# Side-chain replacements in a nanobody directed at bacterial MsrA

The target is the bacterial peptide methionine sulfoxide reductase MsrA.

Target sequence: MNKTEKAVFGGGCFWCTEAIFKRVKGVVSVTPGYAGGEVPHPTYEQVCRGTTGHAEVIEVEYDPQVVSYADLLQVFWYAHDPTTLDRQGNDIGKQYRSIILYASEEQKKQAEASLKNADQSGMFQKPIVTRVEKLEAFFPAEDYHMDYFANNPDQPYCRAVISPKVQHFLRDHMDVLKESD

Starting nanobody (VHH), numbered sequentially rather than by an antibody scheme: EVQLVESGGGLVQPGGSLRLSCAASGFTFGNRDVIGWVRRAPGKGEELVARLFIFIGDTSYADSVKGRFTISADISKNTAYLQMNSLRVEDTAVYYCAKGDIAHGGDDNYFDRWGQGTLVTVSS

In silico complex, binder last:
Amino acid sequence: MNKTEKAVFGGGCFWCTEAIFKRVKGVVSVTPGYAGGEVPHPTYEQVCRGTTGHAEVIEVEYDPQVVSYADLLQVFWYAHDPTTLDRQGNDIGKQYRSIILYASEEQKKQAEASLKNADQSGMFQKPIVTRVEKLEAFFPAEDYHMDYFANNPDQPYCRAVISPKVQHFLRDHMDVLKESD
Amino acid sequence: EVQLVESGGGLVQPGGSLRLSCAASGFTFGNRDVIGWVRRAPGKGEELVARLFIFIGDTSYADSVKGRFTISADISKNTAYLQMNSLRVEDTAVYYCAKGDIAHGGDDNYFDRWGQGTLVTVSS
């Protein structure tokens, strides 16, 4: 097995970010979870109440010979709106905040550079509000959250909110995608 | 504290109409919120009569009320409604507003917050 690396991002509902990042070439696995707060071993219900400080995040395991951390950061900017404080569209709350949680000084440097470049590029109408913070702990989400969009494509939120976002990403960024099985 | 307060119940004649309100406090309605109206009639169990995914607008109704009841919400007032038309005696029940999160809804009917209920009596 090739040595893999891990990256942690929050960009709104982790069902949506999971669905997008799973399609990226070089990504080995994506695990939805919680990070960025201080409460250990949180439940989904606790995070939704807004009392834990955690964001909904994904942990992306990737093959650095196929996709770089910098490439994943570009996917991150394409995958969500990083200009809205403590929300992603109509998903309101600090658990939906835009956040990059770095695990090394090198990841920190790359995240800060990527944020500066994205902010200066004109690709967004408002300033980027993404937090760049040190990853302290990552807590995997409950088993029923794993691969949620793939397992529940007809669920009303999945049809109305997630599917359009995934389809938009797929149309515009085919060059970064895995081949279909 | 998260709280749901129903209002609008009362006595009405068959064929009449009522509008129930469900005011939420302690949270703001979002994409992940599901509001339901559940009724409990004498001698019967609970019946989910209407369900609304708040921001995406998806609705469903029990067969017993289709075409007569309409669930809706006013986001600016943080309030959901049940418009009940062409009321029948068998619609007599205590009506509860309930709220859930779509994440627990394998069958989409999971509710974790409930109001106190409002009585609707349909009789001549």
């Amino acid at each position: 097995m090739n040595k893999t690396e891990k990256a942690v991002f929050g960009g709104g509902c982790f069902w949506c970010t999971e669905a997008i990042f799973k399609r990226v070439k070089g990504v080995v696995s994506v695990t939805p979870g919680y990070a960025g707060g201080e409460v250990p071993h949180p439940t989904y219900e606790q995070v939704c109440r807004g009392t834990t400080g955690h964001a909904e995040v994904i942990e992306v395991e990737y093959d650095p010979q196929v996709v770089s951390y910098a490439d994943l950061l570009q996917v991150f900017w394409y995958a969500h709106d990083p200009t809205t404080l403590d929300r992603q569209g109509n998903d309101i709350g600090k658990q939906y905040r835009s956040i990059i949680l770095y695990a090394s000084e090198e990841q920190k440097k790359q995240a800060e550079a990527s944020l500066k470049n994205a902010d200066q590029s004109g690709m967004f109408q408002k300033p980027i509000v993404t937090r760049v913070e040190k990853l302290e702990a990552f807590f995997p989400a409950e088993d029923y959250h794993m691969d949620y969009f793939a397992n529940n494509p007809d669920q009303p939120y999945c049809r109305a909110v997630i599917s359009p976002k995934v389809q938009h990403f797929l149309r515009d960024h085919m060059d970064v995608l895995k081949e279909s099985d | 504290e998260v709280q749901l307060v129903e209002s609008g119940g009362g006595l009405v004649q068959p064929g009449g109409s009522l509008r129930l309100s469900c005011a939420a406090s302690g949270f703001t309605f979002g994409n992940r919120d599901v509001i339901g109206w559940v009724r409990r009639a004498p001698g019967k169990g609970e019946e989910l009569v209407a369900r609304l995914f708040i921001f995406i607008g998806d609705t469903s109704y029990a067969d017993s009320v289709k075409g007569r009841f309409t669930i809706s919400a006013d986001i600016s007032k943080n309030t959901a409604y049940l418009q009940m038309n062409s009321l029948r005696v068998e619609d007599t029940a205590v009506y509860y507003c309930a709220k859930g999160d779509i994440a627990h809804g394998g069958d989409d009917n999971y509710f974790d917050r409930w109001g106190q209920g409002t009585l609707v009596t349909v009789s001549s």

All structures and binding changes described here are predictions from a computational model, not experimental observations.

## I56L+I102V

The first variant combines I56L in CDR2 with I102V in CDR3 and is expected to be a weaker binder than the starting design. Originally, binder I56 rests against target P156 and A160, and binder I102 against target W15 and Y157. The variant cannot be placed reliably on the target, so its contacts are unknown. Both replacements preserve hydrophobicity, which suggests that shape matters at one or both sites. The starting design remains the running best.

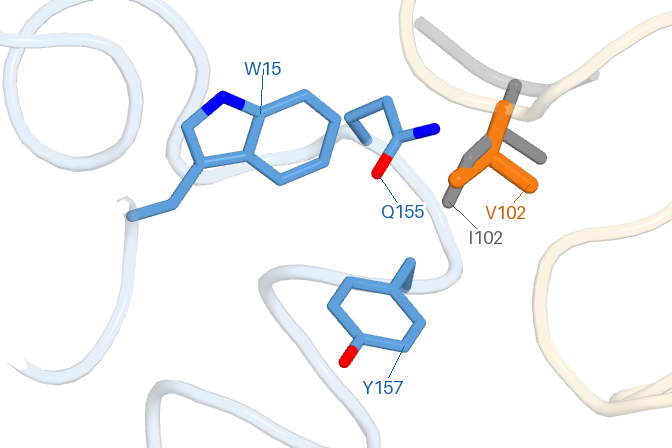
I102V beside target W15, Q155 and Y157, with the old side chain in gray, the new one in orange and target residues in blue. The close-ups each come from a single predicted structure, whose polar contacts are dashed; some don't hold up in repeat predictions, and the text doesn't count them.

## N31L+I102L

Pairing N31L in CDR1 with I102L is disfavored by the calculation. In the running best, binder N31 lies against target N90 and Y157. Leucine removes its polar amide, while the replacement at 102 moves a side-chain branch next to target W15 and Y157. No dependable binding geometry emerges, and the loss cannot be assigned to either change alone. Neither is kept.

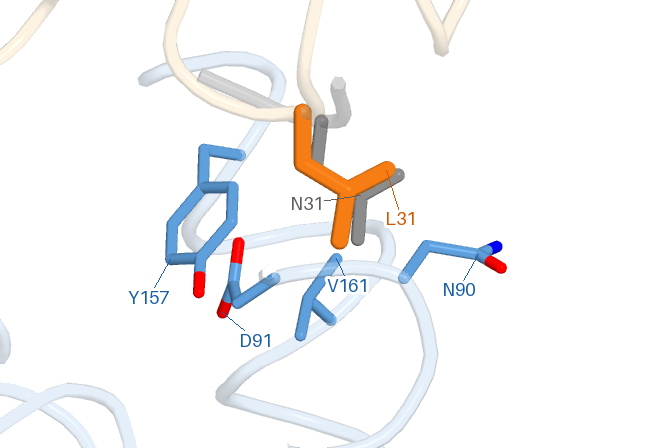
N31L with target N90, D91, Y157 and V161.

## F29L+R32D

With F29L+R32D, both in CDR1, the modelled interaction gets weaker. Binder F29 has no persistent contact with the target, whereas R32 hydrogen-bonds to target Y44 and Y96 and lies against D91. The variant's placement is uncertain, but a short, acidic aspartate would plausibly miss the tyrosines and repel D91. An effect of F29L on loop shape cannot be excluded. The running best is unchanged.

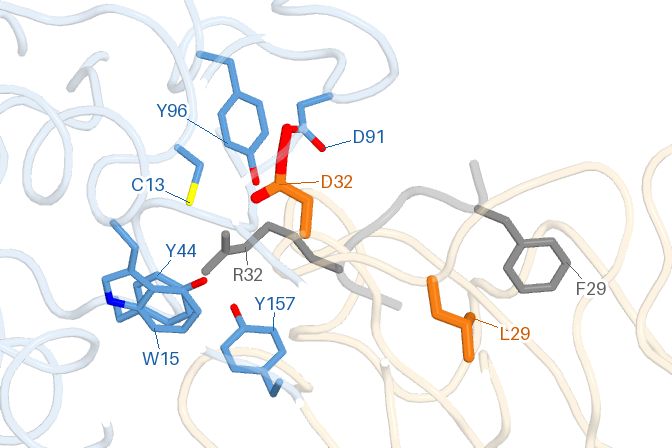
F29L+R32D with target C13, W15, Y44, D91, Y96 and Y157.

## F55D

The single CDR2 replacement F55D is predicted to be harmful and is not retained. It removes a ring that leans on target N90, and the resulting complex is too uncertain to interpret. One possible cause is that the new carboxylate would sit close to target D91, pairing like charges.

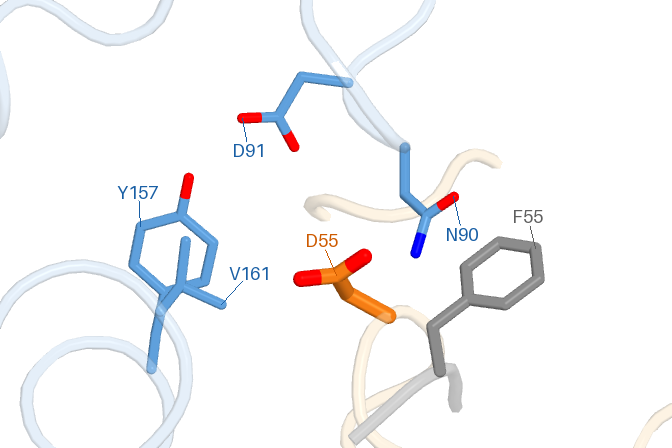
F55D with target N90, D91, Y157 and V161.

## G30F+F55N

G30F in CDR1 together with F55N in CDR2 is favored by the calculation. Binder G30 only grazes target N90, whereas F30 reaches target C48 and R49. Binder N55 preserves the contact with target N90, adds one with Y157, and hydrogen-bonds to D91 and the N90 backbone. A neutral amide can donate hydrogen bonds here, which neither phenylalanine nor charged aspartate can do through its side chain.

The surrounding interface also adjusts. Binder N31 exchanges its packing against target N90 for a hydrogen bond to that residue's backbone, and target Y157 gains a hydrogen bond from binder R32 and a contact with I56. Binder D101 and H104 lose their hydrogen bonds to target Y44 and E45, respectively. The gain belongs to the pair, and this variant becomes the running best.

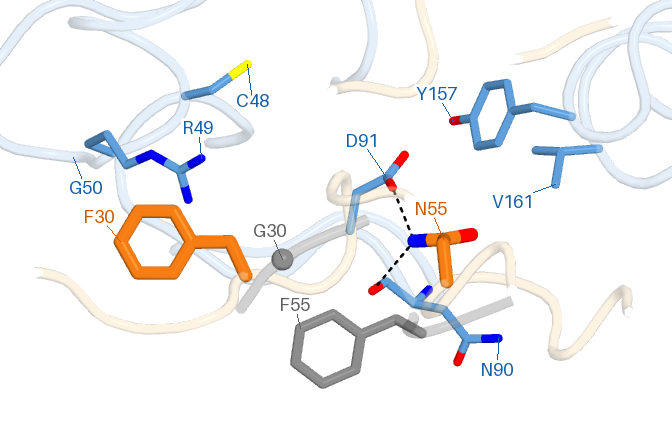
G30F+F55N, with the old binder superimposed on the new pose, near target C48, R49, N90, D91 and Y157.

## G105Y

The CDR3 variant G105Y is expected to be a stronger binder. Glycine makes no lasting contact, while tyrosine lies against target Q155 and P156. Aromatic rings often associate well with proline, so the added surface is a likely source of the gain. Elsewhere, binder F53 meets target Y157, the binder I102 backbone hydrogen-bonds to target Y148, and binder N31 takes over from R32 in packing against target D91. G105Y is carried forward.

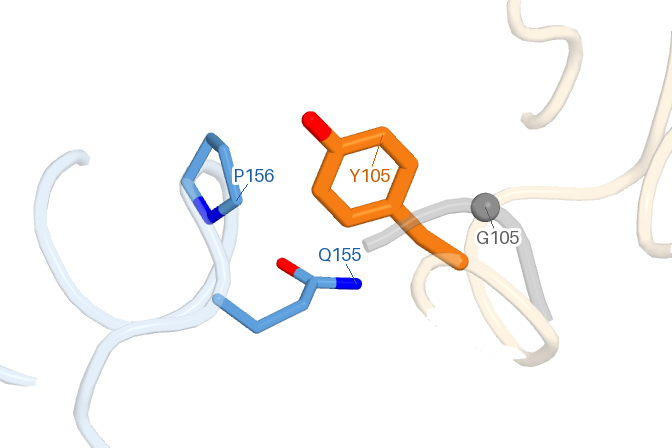
G105Y with target Q155 and P156.

## R51W

R51W, in CDR2, is computed to be strongly unfavorable. Arginine only brushes target P156, and tryptophan makes fuller contact with it. Binder I102 also gains contact with target Q155, while binder I56 loses target Y157. These modest changes do not explain so large a penalty, although the bulky ring or the lost charge might disturb the binder's own loops. R51 stays.

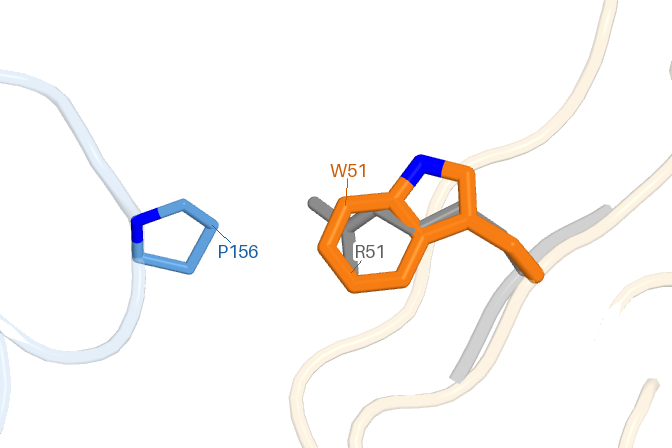
R51W with target P156.

## H104F

H104F, in CDR3, is predicted to be harmless but brings no clear gain. Either ring sits against target Y144, and the only contact lost is between binder F53 and target Y157. The polar nitrogens of histidine therefore seem dispensable in this background. The running best keeps H104.

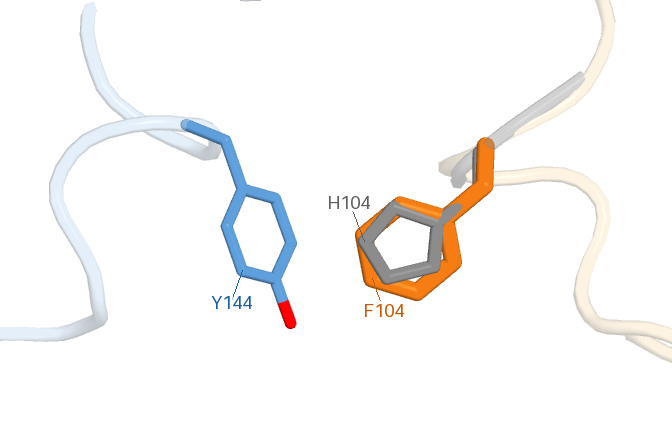
H104F with target Y144.

## A103Y

The modelled interaction gets much weaker with A103Y in CDR3. Binder A103 sets its methyl group against target W15 while its backbone hydrogen-bonds to target Y148. With tyrosine, the calculation finds no trustworthy arrangement of the complex. The loop probably approaches the target too closely here to accommodate a large ring, and alanine is retained.

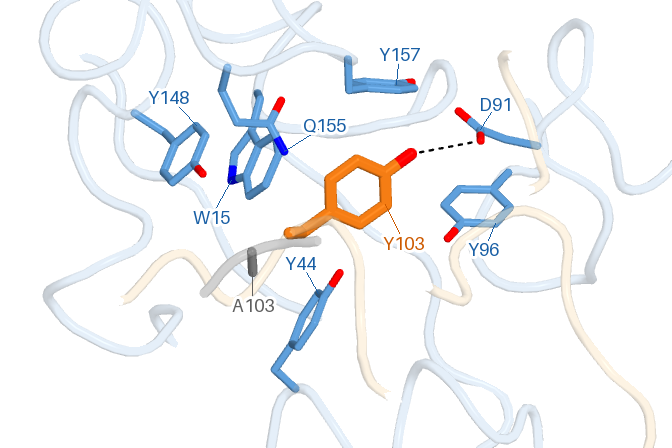
A103Y with target W15, Y44, D91, Y96, Y148, Q155 and Y157.

## F30K

F30K, in CDR1, leaves predicted binding about the same. Phenylalanine touches target C48 and R49, whereas lysine touches only C48, and binder D101 recovers its hydrogen bond to target Y44. Position 30 thus appears not to require an aromatic ring, although this comparison does not test a return to glycine. F30 remains in the running best.

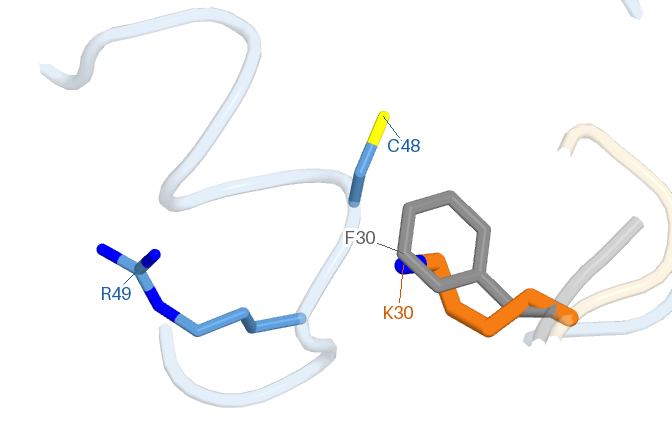
F30K with target C48 and R49.

## Y105I

The calculation disfavors Y105I in CDR3. Isoleucine fails to maintain the tyrosine's contacts with target Q155 and P156, and binder F53 loses target Y157. Like the original glycine, it makes no stable contact of its own, suggesting that this site rewards the reach and flat face of a ring more than hydrophobicity alone. Y105 is kept.

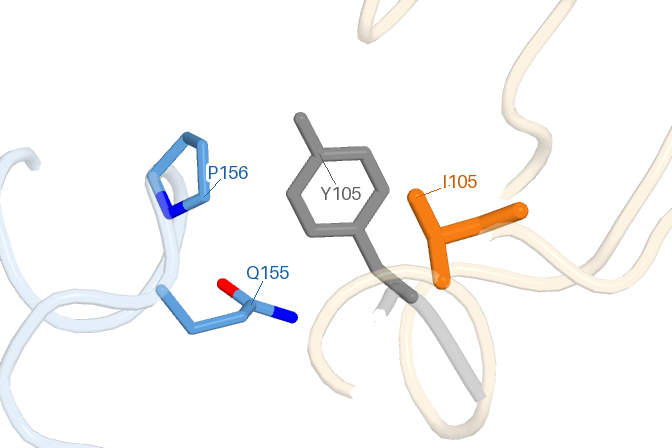
Y105I with target Q155 and P156.

## I54P

I54P, in CDR2, is predicted to be helpful. Neither residue engages the target consistently, and the only interface change is that binder N31 stops touching target D91, so the contacts do not account for the gain. Proline restricts the backbone and may hold the loop in a shape that suits neighboring N55. The replacement joins the running best.

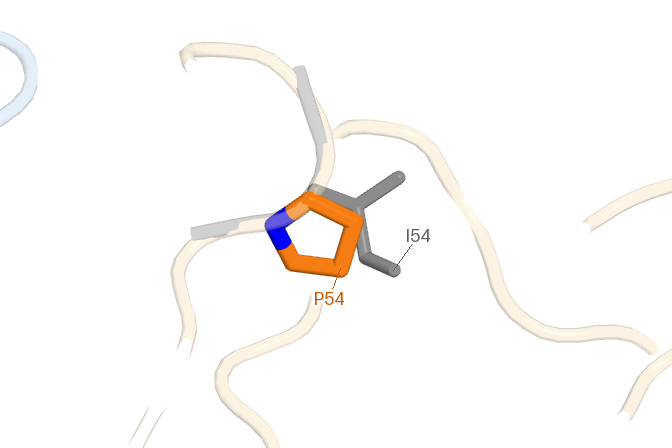
I54P, with no target residue close enough to be drawn.

## N55L

The CDR2 variant N55L is expected to be a much weaker binder. Leucine still lies against target N90 and Y157, but the hydrogen bonds to D91 and the N90 backbone disappear. Binder F30 also loses target R49. Because leucine and asparagine are similar in size, the result points to the amide as the important feature, consistent with the poor result for aspartate earlier. N55 is retained.

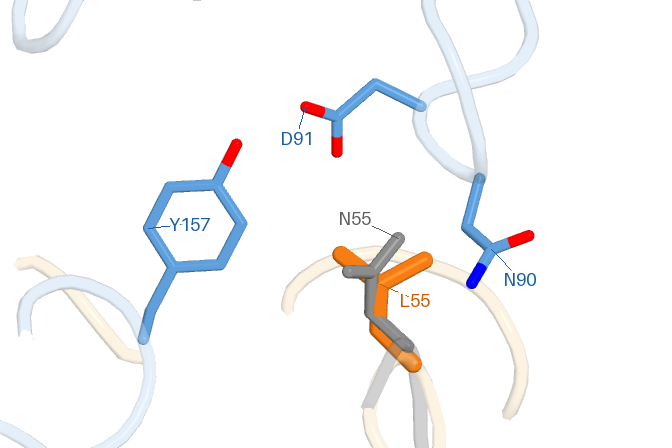
N55L with target N90, D91 and Y157.

## I56V

I56V, also in CDR2, is computed to be favorable. Valine keeps the contacts with target Y157 and A160 but gives up P156, and binder F30 no longer touches target R49. No new contact explains the improvement. A smaller side chain that remains beta-branched may simply fit against this target helix with less strain. I56V is carried forward.

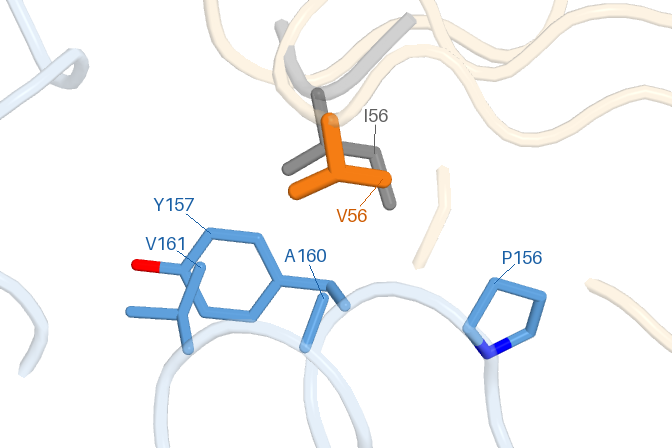
I56V with target P156, Y157, A160 and V161.

## D101L

With D101L in CDR3, the modelled interaction gets stronger. Aspartate rests against target Y44, whereas leucine lies along target E45. New contacts also form between binder N31 and target Y96, binder R32 and target C48, and binder A103 and target Y44. Removing a negative charge near E45 plausibly relieves repulsion and lowers the cost of excluding water. This variant becomes the running best.

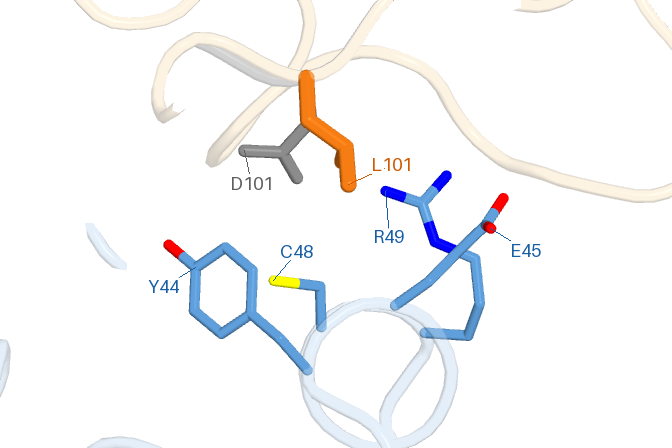
D101L with target Y44, E45, C48 and R49.

## I102L

Tested alone, the CDR3 replacement I102L is strongly disfavored by the calculation. Leucine keeps the contacts with target W15 and Y157 and adds packing against Q155. Its backbone still hydrogen-bonds to Q155 but no longer to target Y148. Binder H104 gains a hydrogen bond to target Y144, while binder R113 approaches the similarly charged target R49. Moving the side-chain branch may therefore shift the loop unfavorably. I102 stays.

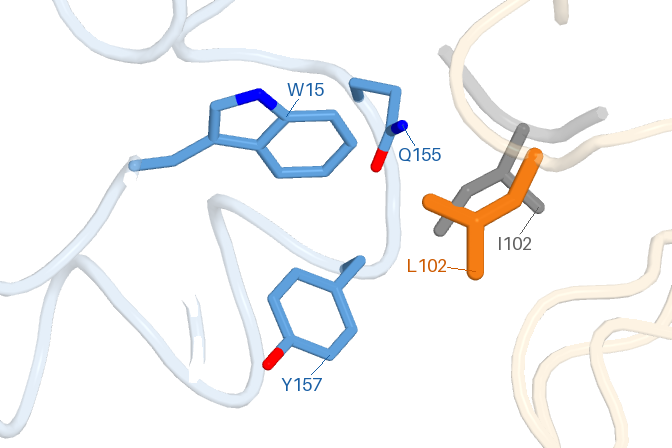
I102L with target W15, Q155 and Y157.

## R32D+A103L

Combining R32D in CDR1 with A103L in CDR3 is predicted to be very harmful. In the running best, binder R32 forms a salt bridge with target D91, hydrogen-bonds to Y157, and lies against C48, Y96 and Y157. Binder A103 fits against target W15 and Y44, with its backbone bonded to Y148. The variant has no reliable docked structure. Charge reversal near D91 and crowding near W15 are both plausible causes, but their effects cannot be separated. Neither replacement is adopted.

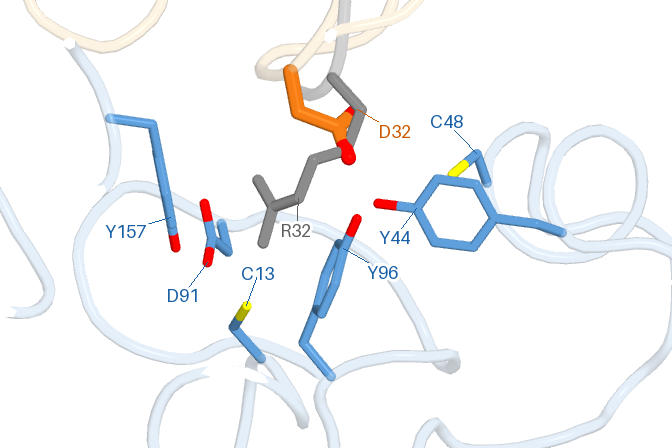
R32D, with the variant superimposed on the earlier design's pose, near target C13, Y44, C48, D91, Y96 and Y157.

## G30F+I54P+F55N+I56V+D101L+G105Y

The best design overall carries G30F+I54P+F55N+I56V+D101L+G105Y. It is expected to be a much stronger binder than the starting design, and its interface is modelled with confidence.

Final nanobody sequence: EVQLVESGGGLVQPGGSLRLSCAASGFTFFNRDVIGWVRRAPGKGEELVARLFPNVGDTSYADSVKGRFTISADISKNTAYLQMNSLRVEDTAVYYCAKGLIAHYGDDNYFDRWGQGTLVTVSS

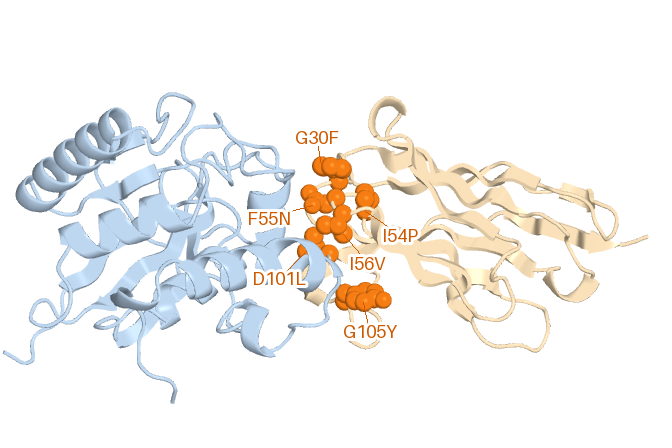
The whole final complex, with the target in pale blue, the binder in pale orange and side chains that differ from the start as orange spheres.

## What the predictions favor against MsrA

The predictions favor a close-fitting CDR3 against target W15, Y44, Y148 and Y157. Binder I102 and A103 supply compact nonpolar surfaces, and their backbones hydrogen-bond to the target. On either side, the calculation prefers leucine to aspartate at binder position 101, beside target E45, and tyrosine to glycine or isoleucine at 105, over target Q155 and P156.

Around target N90 and D91, the favored binder offers hydrogen-bond donors and positive charge. Binder N55 provides a neutral amide, and R32 provides the salt bridge, although R32 is only ever replaced alongside another residue. Along the target helix spanning P156 to A160, the small valine is preferred at binder position 56, while binder F53 contacts P156 and binder D58 pairs with target R159. Proline at binder position 54 is favored without any steady contact. Positions 30 and 104 appear more permissive, and F30 has no persistent contact in the final model, where binder F27 and D33 engage target R49.

The predictions argue against aspartate or leucine at binder position 55, tryptophan at 51, leucine at 102, bulky side chains at 103 and, less directly, an acidic residue at 32. Added contact or chemical similarity alone is a poor guide on this surface: R51W touches the target more and I102L merely rearranges a side chain, yet both are computed to be strongly unfavorable.